# A minibinder for a thiamine pyrophosphate enzyme domain

A methionine stands out at this site, on the TPP-binding domain of a thiamine pyrophosphate enzyme from Actinomycetes. It sits on a helix where both main helices of a 65-residue minibinder meet the target. All structures here are predicted, and each change's effect is inferred from a model's rating of the interface, not measured.

Target sequence: MRYEDAFRALLDAHADAAVVATCGHISRDLFGFDDRGGNLYLVGSMGMAGPVALGVSIQLPSTTVIAIDGDGSAAMNLSGAASVAGSGNRILHVVLDNGQHGSTGGQRVSPSGDLAAVARGLGYRTVLDITTEDGLAGIAGIARFPAFARIRVAPRSGPIGPRVSLAPRELRDRFAAHLRSDGHEMRGEGR

Starting binder: MSREEQLLAVLKNIIQFLKQQKKDGDDDDDDGENIKDVVEVIIDLGVLKDDPELKKEAKKLVKKF

Modelled complex:
Amino acid sequence: MRYEDAFRALLDAHADAAVVATCGHISRDLFGFDDRGGNLYLVGSMGMAGPVALGVSIQLPSTTVIAIDGDGSAAMNLSGAASVAGSGNRILHVVLDNGQHGSTGGQRVSPSGDLAAVARGLGYRTVLDITTEDGLAGIAGIARFPAFARIRVAPRSGPIGPRVSLAPRELRDRFAAHLRSDGHEMRGEGR
Amino acid sequence: MSREEQLLAVLKNIIQFLKQQKKDGDDDDDDGENIKDVVEVIIDLGVLKDDPELKKEAKKLVKKF
């Protein structure tokens, strides 16, 4: 399945979620697919989507926070994933796995096919291992958080999405304003 | 563990990981990195407002980076 199929499934199922996307190609692809005030595109550092999403979820406990990683960026910070798994917070941690990456920086934990098994061992309450388009329907049914979803995607065959045109400070301010204005920072958060 | 303690642990993890990446990569792209800005939003979203010592400690960690 394609990256766009995964994005559509995530955003349709969790329309009110705050989204934290890892830097690079994934952020550019999401930006081109469906840019929203609730999307935060990280710049400069791999492995930060999970920890940043955890920080947001601590402040906004009733809001679903989606962290979107690639298999390489997730592997760079498994201690961050362990923190997400142990948090009890409303986080959906997504790994878009294209089957190409073994490791980044020589710190692989497992082949990319084992990330779901690693997530179960770390203690995520829900673990989805999605290999087909039909499996994407499981994203809407997640009842227990923190959740982990490995989504197998085909390697990108077309161009990468456009460069994120917003400056880092604009992204920060927009994200914060979206979260405050929609009641996300309070209990009783609306849909 | 309290939400305040969780947040401080998260900030420490972020800062430590960024220090490791900075050691390995180019040392000079502070205009392109938004993690510090995002961490400041996280700190200011509110749970630490009722614990000024933890808020001060959190801000100090971010400044050291």
């Amino acid at each position: 399945m394609r990256y766009e199929d995964a994005f559509r499934a995530l955003l349709d199922a969790h329309a009110d979620a705050a989204v934290v996307a890892t830097c690079g190609h994934i952020s550019r692809d999401l930006f081109g697919f469906d840019d929203r005030g609730g999307n935060l595109y990280l710049v400069g550092s791999m492995g930060m989507a999970g920890p940043v999403a955890l920080g947001v979820s601590i402040q906004l406990p009733s809001t679903t926070v989606i962290a979107i990683d690639g298999d390489g960026s997730a592997a760079m910070n498994l201690s961050g994933a362990a923190s997400v798994a142990g948090s009890g917070n409303r986080i959906l941690h997504v790994v878009l796995d294209n089957g190409q990456h073994g490791s980044t920086g020589g710190q692989r934990v497992s082949p990319s096919g084992d990330l779901a098994a690693v997530a179960r061992g770390l203690g995520y309450r829900t673990v989805l291992d999605i290999t087909t388009e039909d499996g994407l329907a499981g994203i809407a049914g997640i009842a227990r958080f923190p959740a982990f979803a490995r989504i197998r995607v085909a390697p990108r065959s077309g161009p990468i999405g456009p460069r994120v045109s917003l400056a880092p400070r604009e992204l920060r301010d927009r994200f914060a304003a979206h979260l405050r204005s929609d009641g996300h920072e309070m209990r009783g958060e609306g849909r | 563990m309290s939400r305040e303690e969780q947040l401080l642990a998260v900030l420490k993890n972020i800062i430590q990981f960024l220090k490791q990446q900075k050691k390995d990569g180019d040392d000079d792209d502070d205009d392109g990195e938004n993690i510090k800005d995002v961490v400041e939003v996280i700190i200011d979203l509110g749970v630490l407002k009722d614990d000024p010592e933890l808020k001060k400690e959190a801000k100090k960690l971010v400044k050291k980076f």

That methionine, target M48, contacts binder I14, F17, L18 and I35. Its helix continues past target L54 and G55 to Q59, and another target helix presents R172 and F175. Each round changes the template, meaning the best design so far.

## Round 1: I42V

Binder I42, on helix 2, packs against target G55 and V56, and its backbone hydrogen-bonds to target Q59. With valine, predicted affinity decreases, and the model cannot place the binder reliably. Glycine leaves room that a shorter side chain may fail to fill.

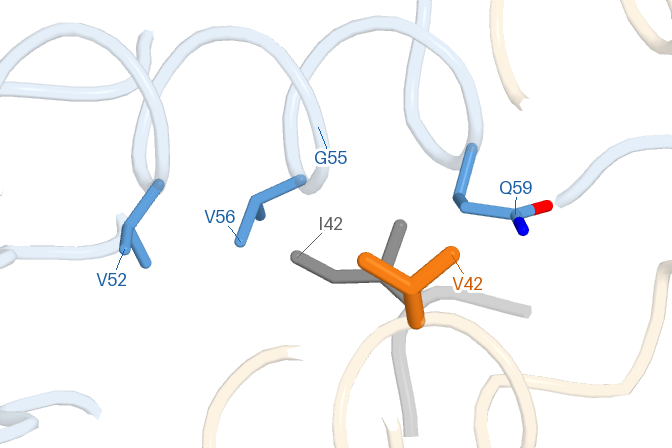
I42V near target V52, G55, V56 and Q59, with the old side chain gray, the new one orange and target residues blue. Here and below, any dashes link polar atoms that lie close in one sampled model; the discussion ignores those that don't recur across predictions.

## Round 2: I35L

Binder I35, on helix 2, rests on target L42 and M48. The leucine variant scores about level with the template, which stays. It keeps only the M48 contact, suggesting that this position's hold on L42 is dispensable.

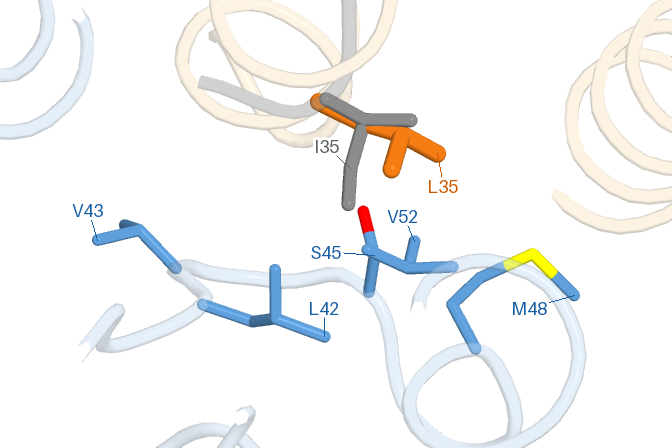
I35L beside target L42 and M48.

## Round 3: I14L

On helix 1, binder I14 lies against target M48 and P51. Leucine underperforms in silico and yields no dependable pose. The two residues are isomers, so the branching of the side chain probably matters here.

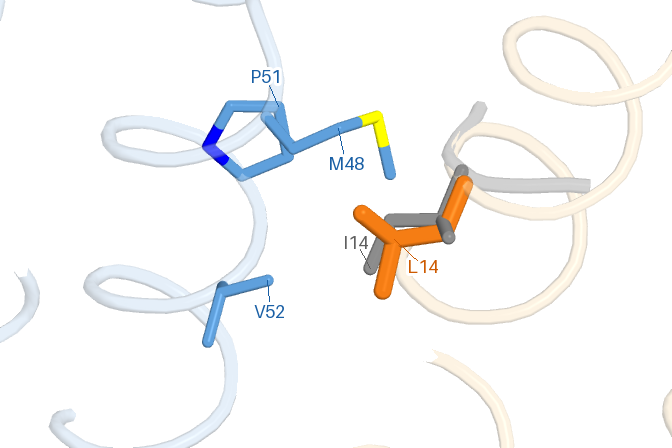
I14L with target M48, P51 and V52.

## Round 4: R3N+V10P+E33A

Binder R3 and V10, on helix 1, contact target P61 and L54 respectively, while binder E33 grazes target V43 and S45. The variant scores below the template, its placement uncertain. Proline within a helix is a natural suspect, but the changes are not separated.

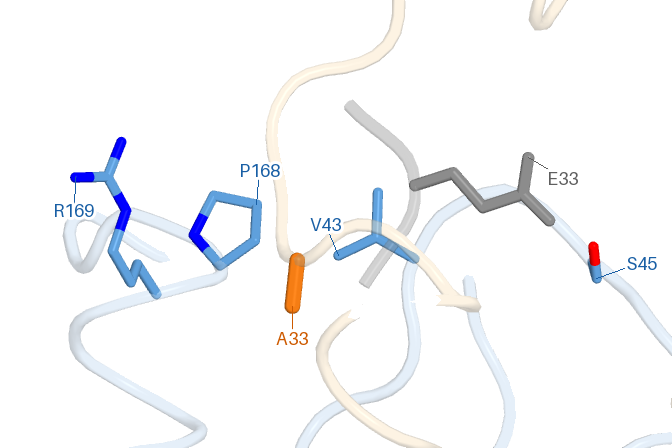
E33A overlaid on the template's pose, near target V43, S45, P168 and R169.

## Round 5: I42K

Lysine replaces the binder isoleucine over target G55 and V56. Predicted affinity decreases sharply, and no reliable pose emerges. Burying a charge against this nonpolar surface is probably costly.

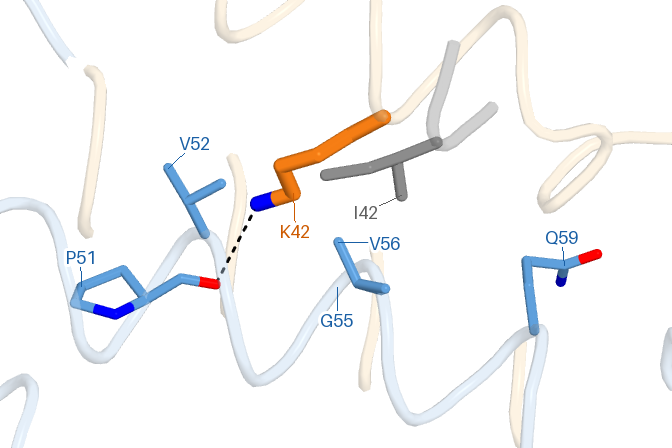
I42K facing target G55, V56 and Q59.

## Round 6: I42S

The same isoleucine, covering target G55 and V56, becomes serine. By the model, this design is far less likely to bind, and its position is unresolved. The three substitutions suggest a need for both bulk and hydrophobicity, with valine coming closest.

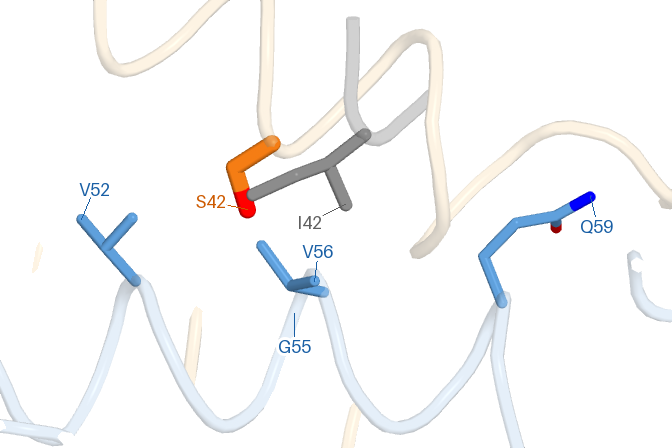
I42S near target G55, V56 and Q59.

## Round 7: I35K+D44H+V47I

Binder I35 contacts target L42 and M48, binder D44 brushes target R180, and binder V47, in a loop, packs and hydrogen-bonds with target Q59. Predicted affinity hardly moves, and the template is kept. In a shifted pose, binder K35 has no stable partner, H44 lies on target R172, and I47 only skims target Q59. Gains and losses may cancel.

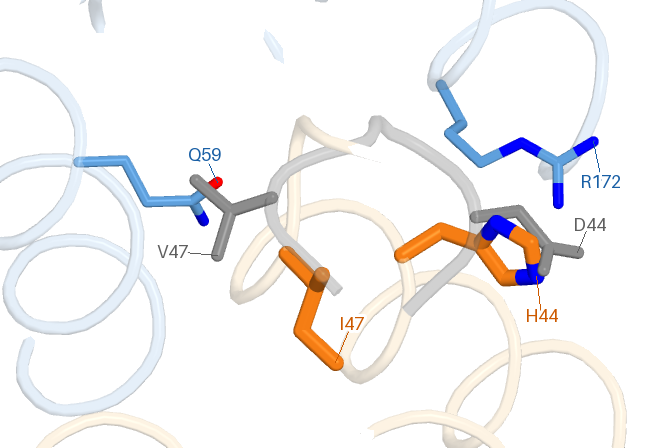
V47I and D44H near target Q59 and R172, with the old binder overlaid on the new pose.

## Round 8: Q6R

Binder Q6, on helix 1, leans on target I58. Arginine outperforms it in silico, and Q6R enters the template. The I58 contact remains, joined by hydrogen bonds to target N89 and the backbone of target S87. The longer side chain probably helps by packing with its stem while its tip reaches polar partners.

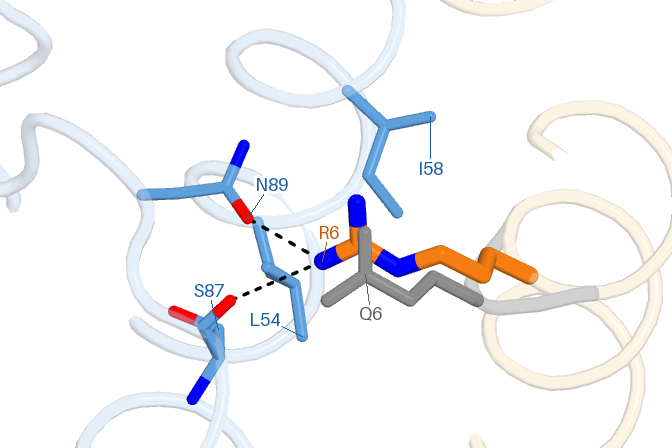
Q6R among target L54, I58, S87 and N89.

## Round 9: L45F

Binder L45, in the loop after helix 2, nestles among target V56, Q59, L60, A176 and L179. Phenylalanine is expected to hurt. It reaches target F175 but gives up V56 and L60, and binder N34 and I35 also lose contacts. The rigid ring may fit this hollow poorly.

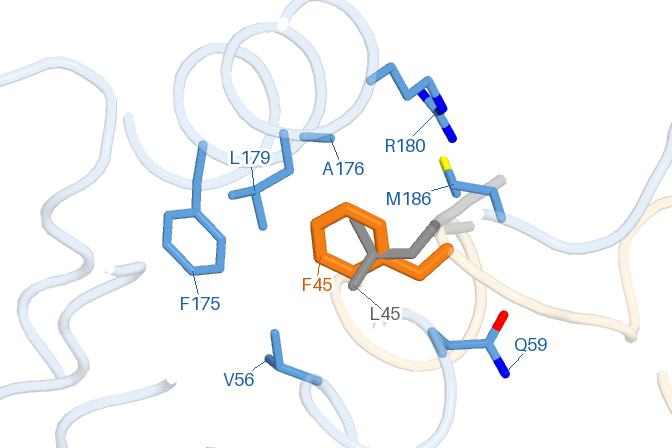
L45F with target V56, Q59, F175, A176 and L179.

## Round 10: D26N+D27E+D44N

None of these binder aspartates, two in the central loop and one on helix 2, holds a lasting target contact. The variant scores above the template, and all three changes are carried forward. Binder N26 brushes target S45 and M76, N44 brushes target R180, and E27 stays free. Trimming the binder's negative charge may help, but these faint contacts explain little and single out no change.

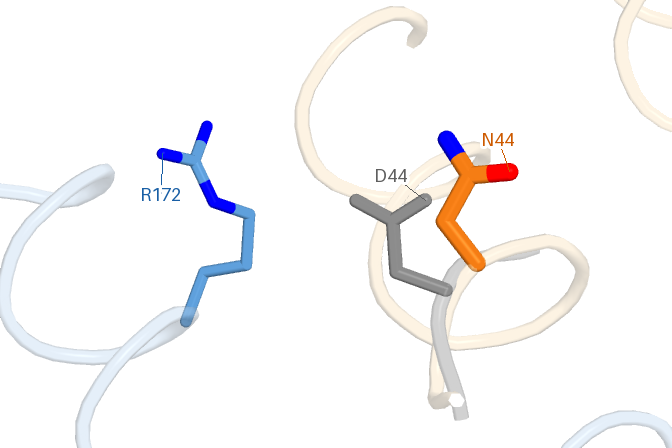
D44N and target R172.

## Round 11: Q21I

Binder Q21, on helix 1, now only grazes target M76. Isoleucine scores far below the template. It scarcely meets target S45 and M46, and binder F17 loses its contact with M46. This edge may prefer a polar residue, though the contacts hardly account for so large a drop.

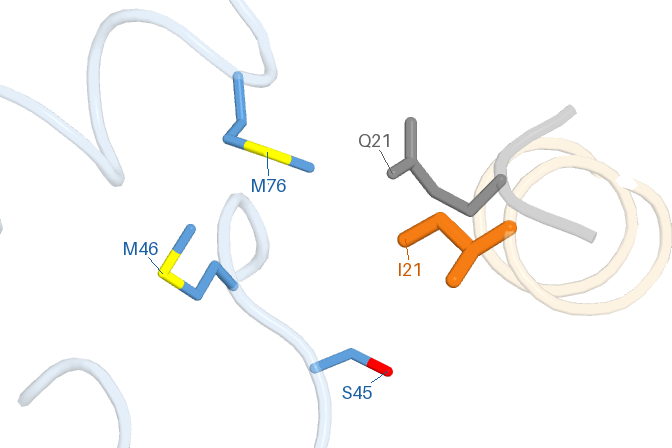
Q21I near target S45, M46 and M76.

## Round 12: D30N+E40N+G46N

Binder E40 lies against target R172, while binder D30 and G46 lightly touch target G44 and Q59 respectively. Together the asparagines underperform in silico. Binder N40 still meets R172, and the other two remain peripheral. Losing an acid beside arginine, or a flexible loop glycine, could be responsible.

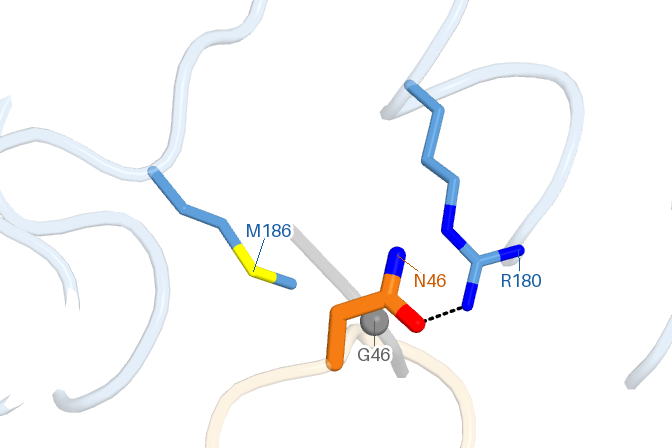
G46N with target R180 and M186.

## Round 13: V10R

Binder V10 sits on target L54. With arginine, the model finds binding much less likely and settles on no trustworthy pose. A long, charged side chain probably cannot fit where a compact hydrophobic one does.

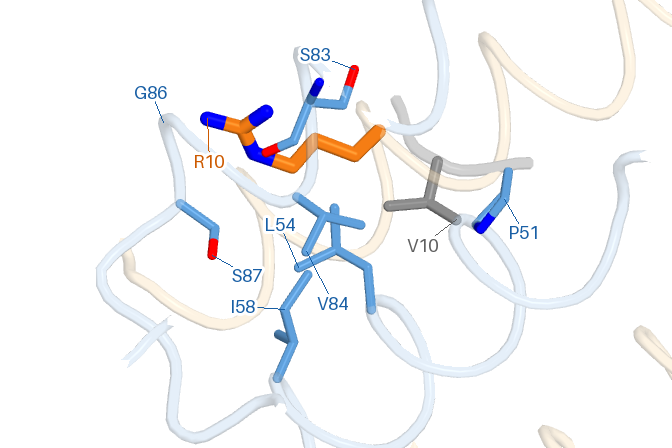
V10R overlaid on the template's pose, near target P51, L54, I58 and S87.

## Round 14: L7T

Binder L7, on helix 1, covers target G55, I58 and Q59. Threonine leaves predicted affinity essentially unchanged and is not adopted. It hydrogen-bonds to Q59, while binder I42 loses its backbone bond to that residue. The new bond may offset what is lost.

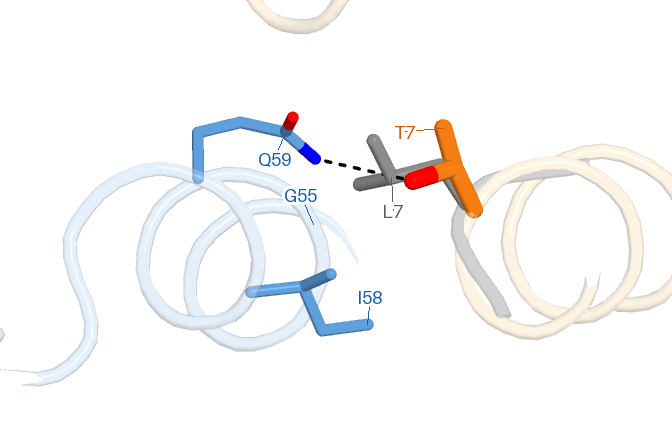
L7T beside target G55, I58 and Q59.

## Round 15: R3Y

In this template, binder R3 just reaches target I58 and Q59. Tyrosine is expected to hurt. Yet it packs against both and against target R187, so the contacts do not explain the result.

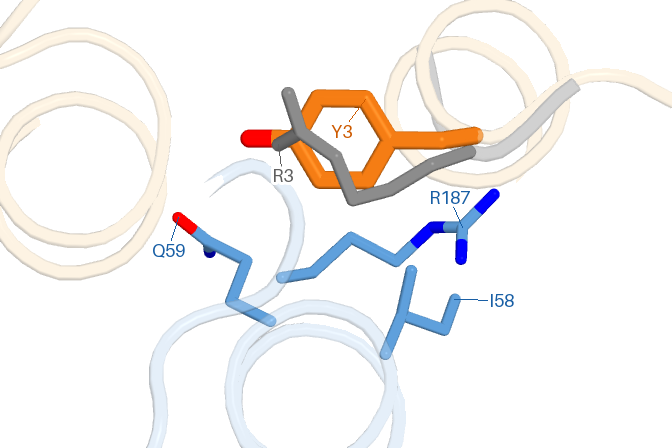
R3Y with target I58, Q59 and R187.

## Round 16: L7M

Methionine replaces the binder leucine on target G55, I58 and Q59. The variant scores below the template, although it touches the same residues. Since threonine is tolerated, methionine's length or flexibility may be the cost.

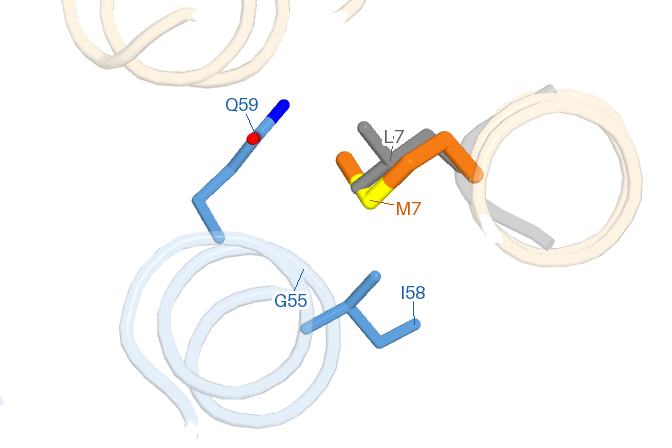
L7M against target G55, I58 and Q59.

## Round 17: D30S+V41E+L48E

Binder V41, on helix 2, contacts target L40, R172 and F175, while binder D30 and L48 skim target G44 and E185 respectively. The variant performs much like the template in silico and is not kept. Binder E41 retains R172 and F175, S30 still skims G44, and E48 has no steady partner. The nearby arginine may make an acid tolerable at binder position 41.

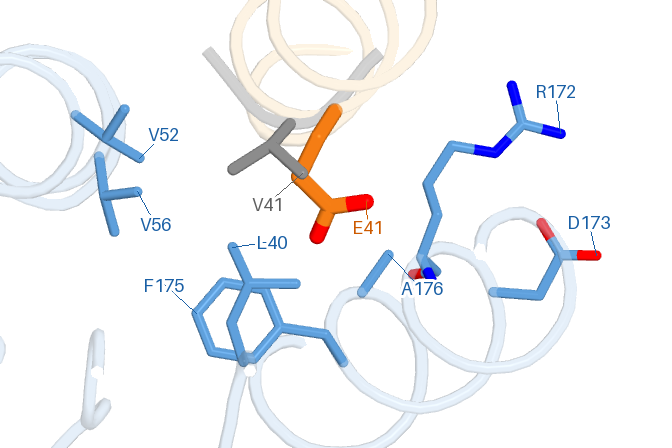
V41E among target L40, R172 and F175.

## Round 18: N34F

Binder N34, on helix 2, packs on target V43 and hydrogen-bonds to its backbone. With phenylalanine, predicted affinity increases, and the change joins the template. The ring spreads over target L42, V43 and M48, and binder I14 gains target V52. Covering this hydrophobic patch probably outweighs the lost hydrogen bond.

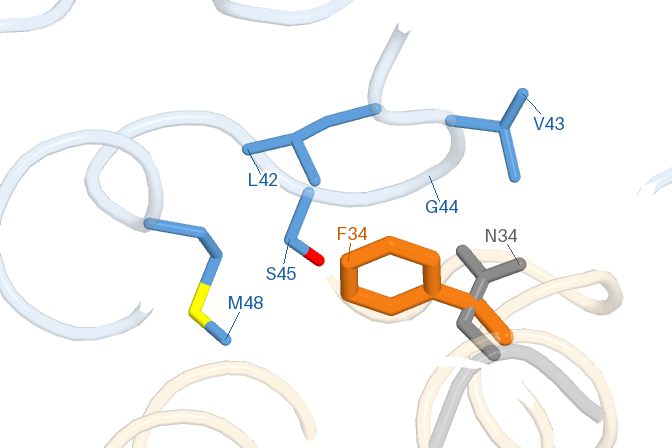
N34F beside target L42, V43 and M48.

## The final design

The best design carries Q6R+D26N+D27E+N34F+D44N. It scores far above the start, and its interface is predicted with confidence.

Final binder: MSREERLLAVLKNIIQFLKQQKKDGNEDDDDGEFIKDVVEVIINLGVLKDDPELKKEAKKLVKKF

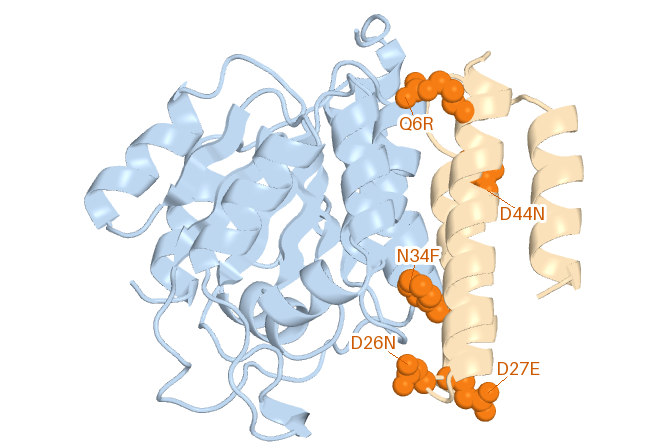
The final complex, with the target pale blue, the binder pale orange and side chains that differ from the start as orange spheres.

## What the target wants

The predictions favor a closely fitted hydrophobic core along the target helix from M48 to Q59. On the binder, that means valine at 10 against target L54, isoleucine at 14 against target P51 and V52, and isoleucine at 42 over target G55. Phenylalanine at binder 34 covers target L42, V43 and M48, alongside binder F17 and L18, which also meet M48 but are untested. Leucine is preferred to phenylalanine at binder 45, near target A176 and L179.

Around this core, the model favors arginine at binder 6, reaching target N89, and glutamine over isoleucine at binder 21. Backbone groups of binder 42, 45, 47 and 48 hydrogen-bond with target Q59 in the final model. D26N+D27E+D44N is supported only as a set. Binder 35 appears permissive, and binder 7 accepts leucine or threonine.

The predictions argue most strongly against charge at binder 10 or 42, serine at 42 and isoleucine at 21. Even the conservative I14L, I42V and L7M are expected to hurt, and added contacts, as with R3Y, do not ensure a better predicted fit.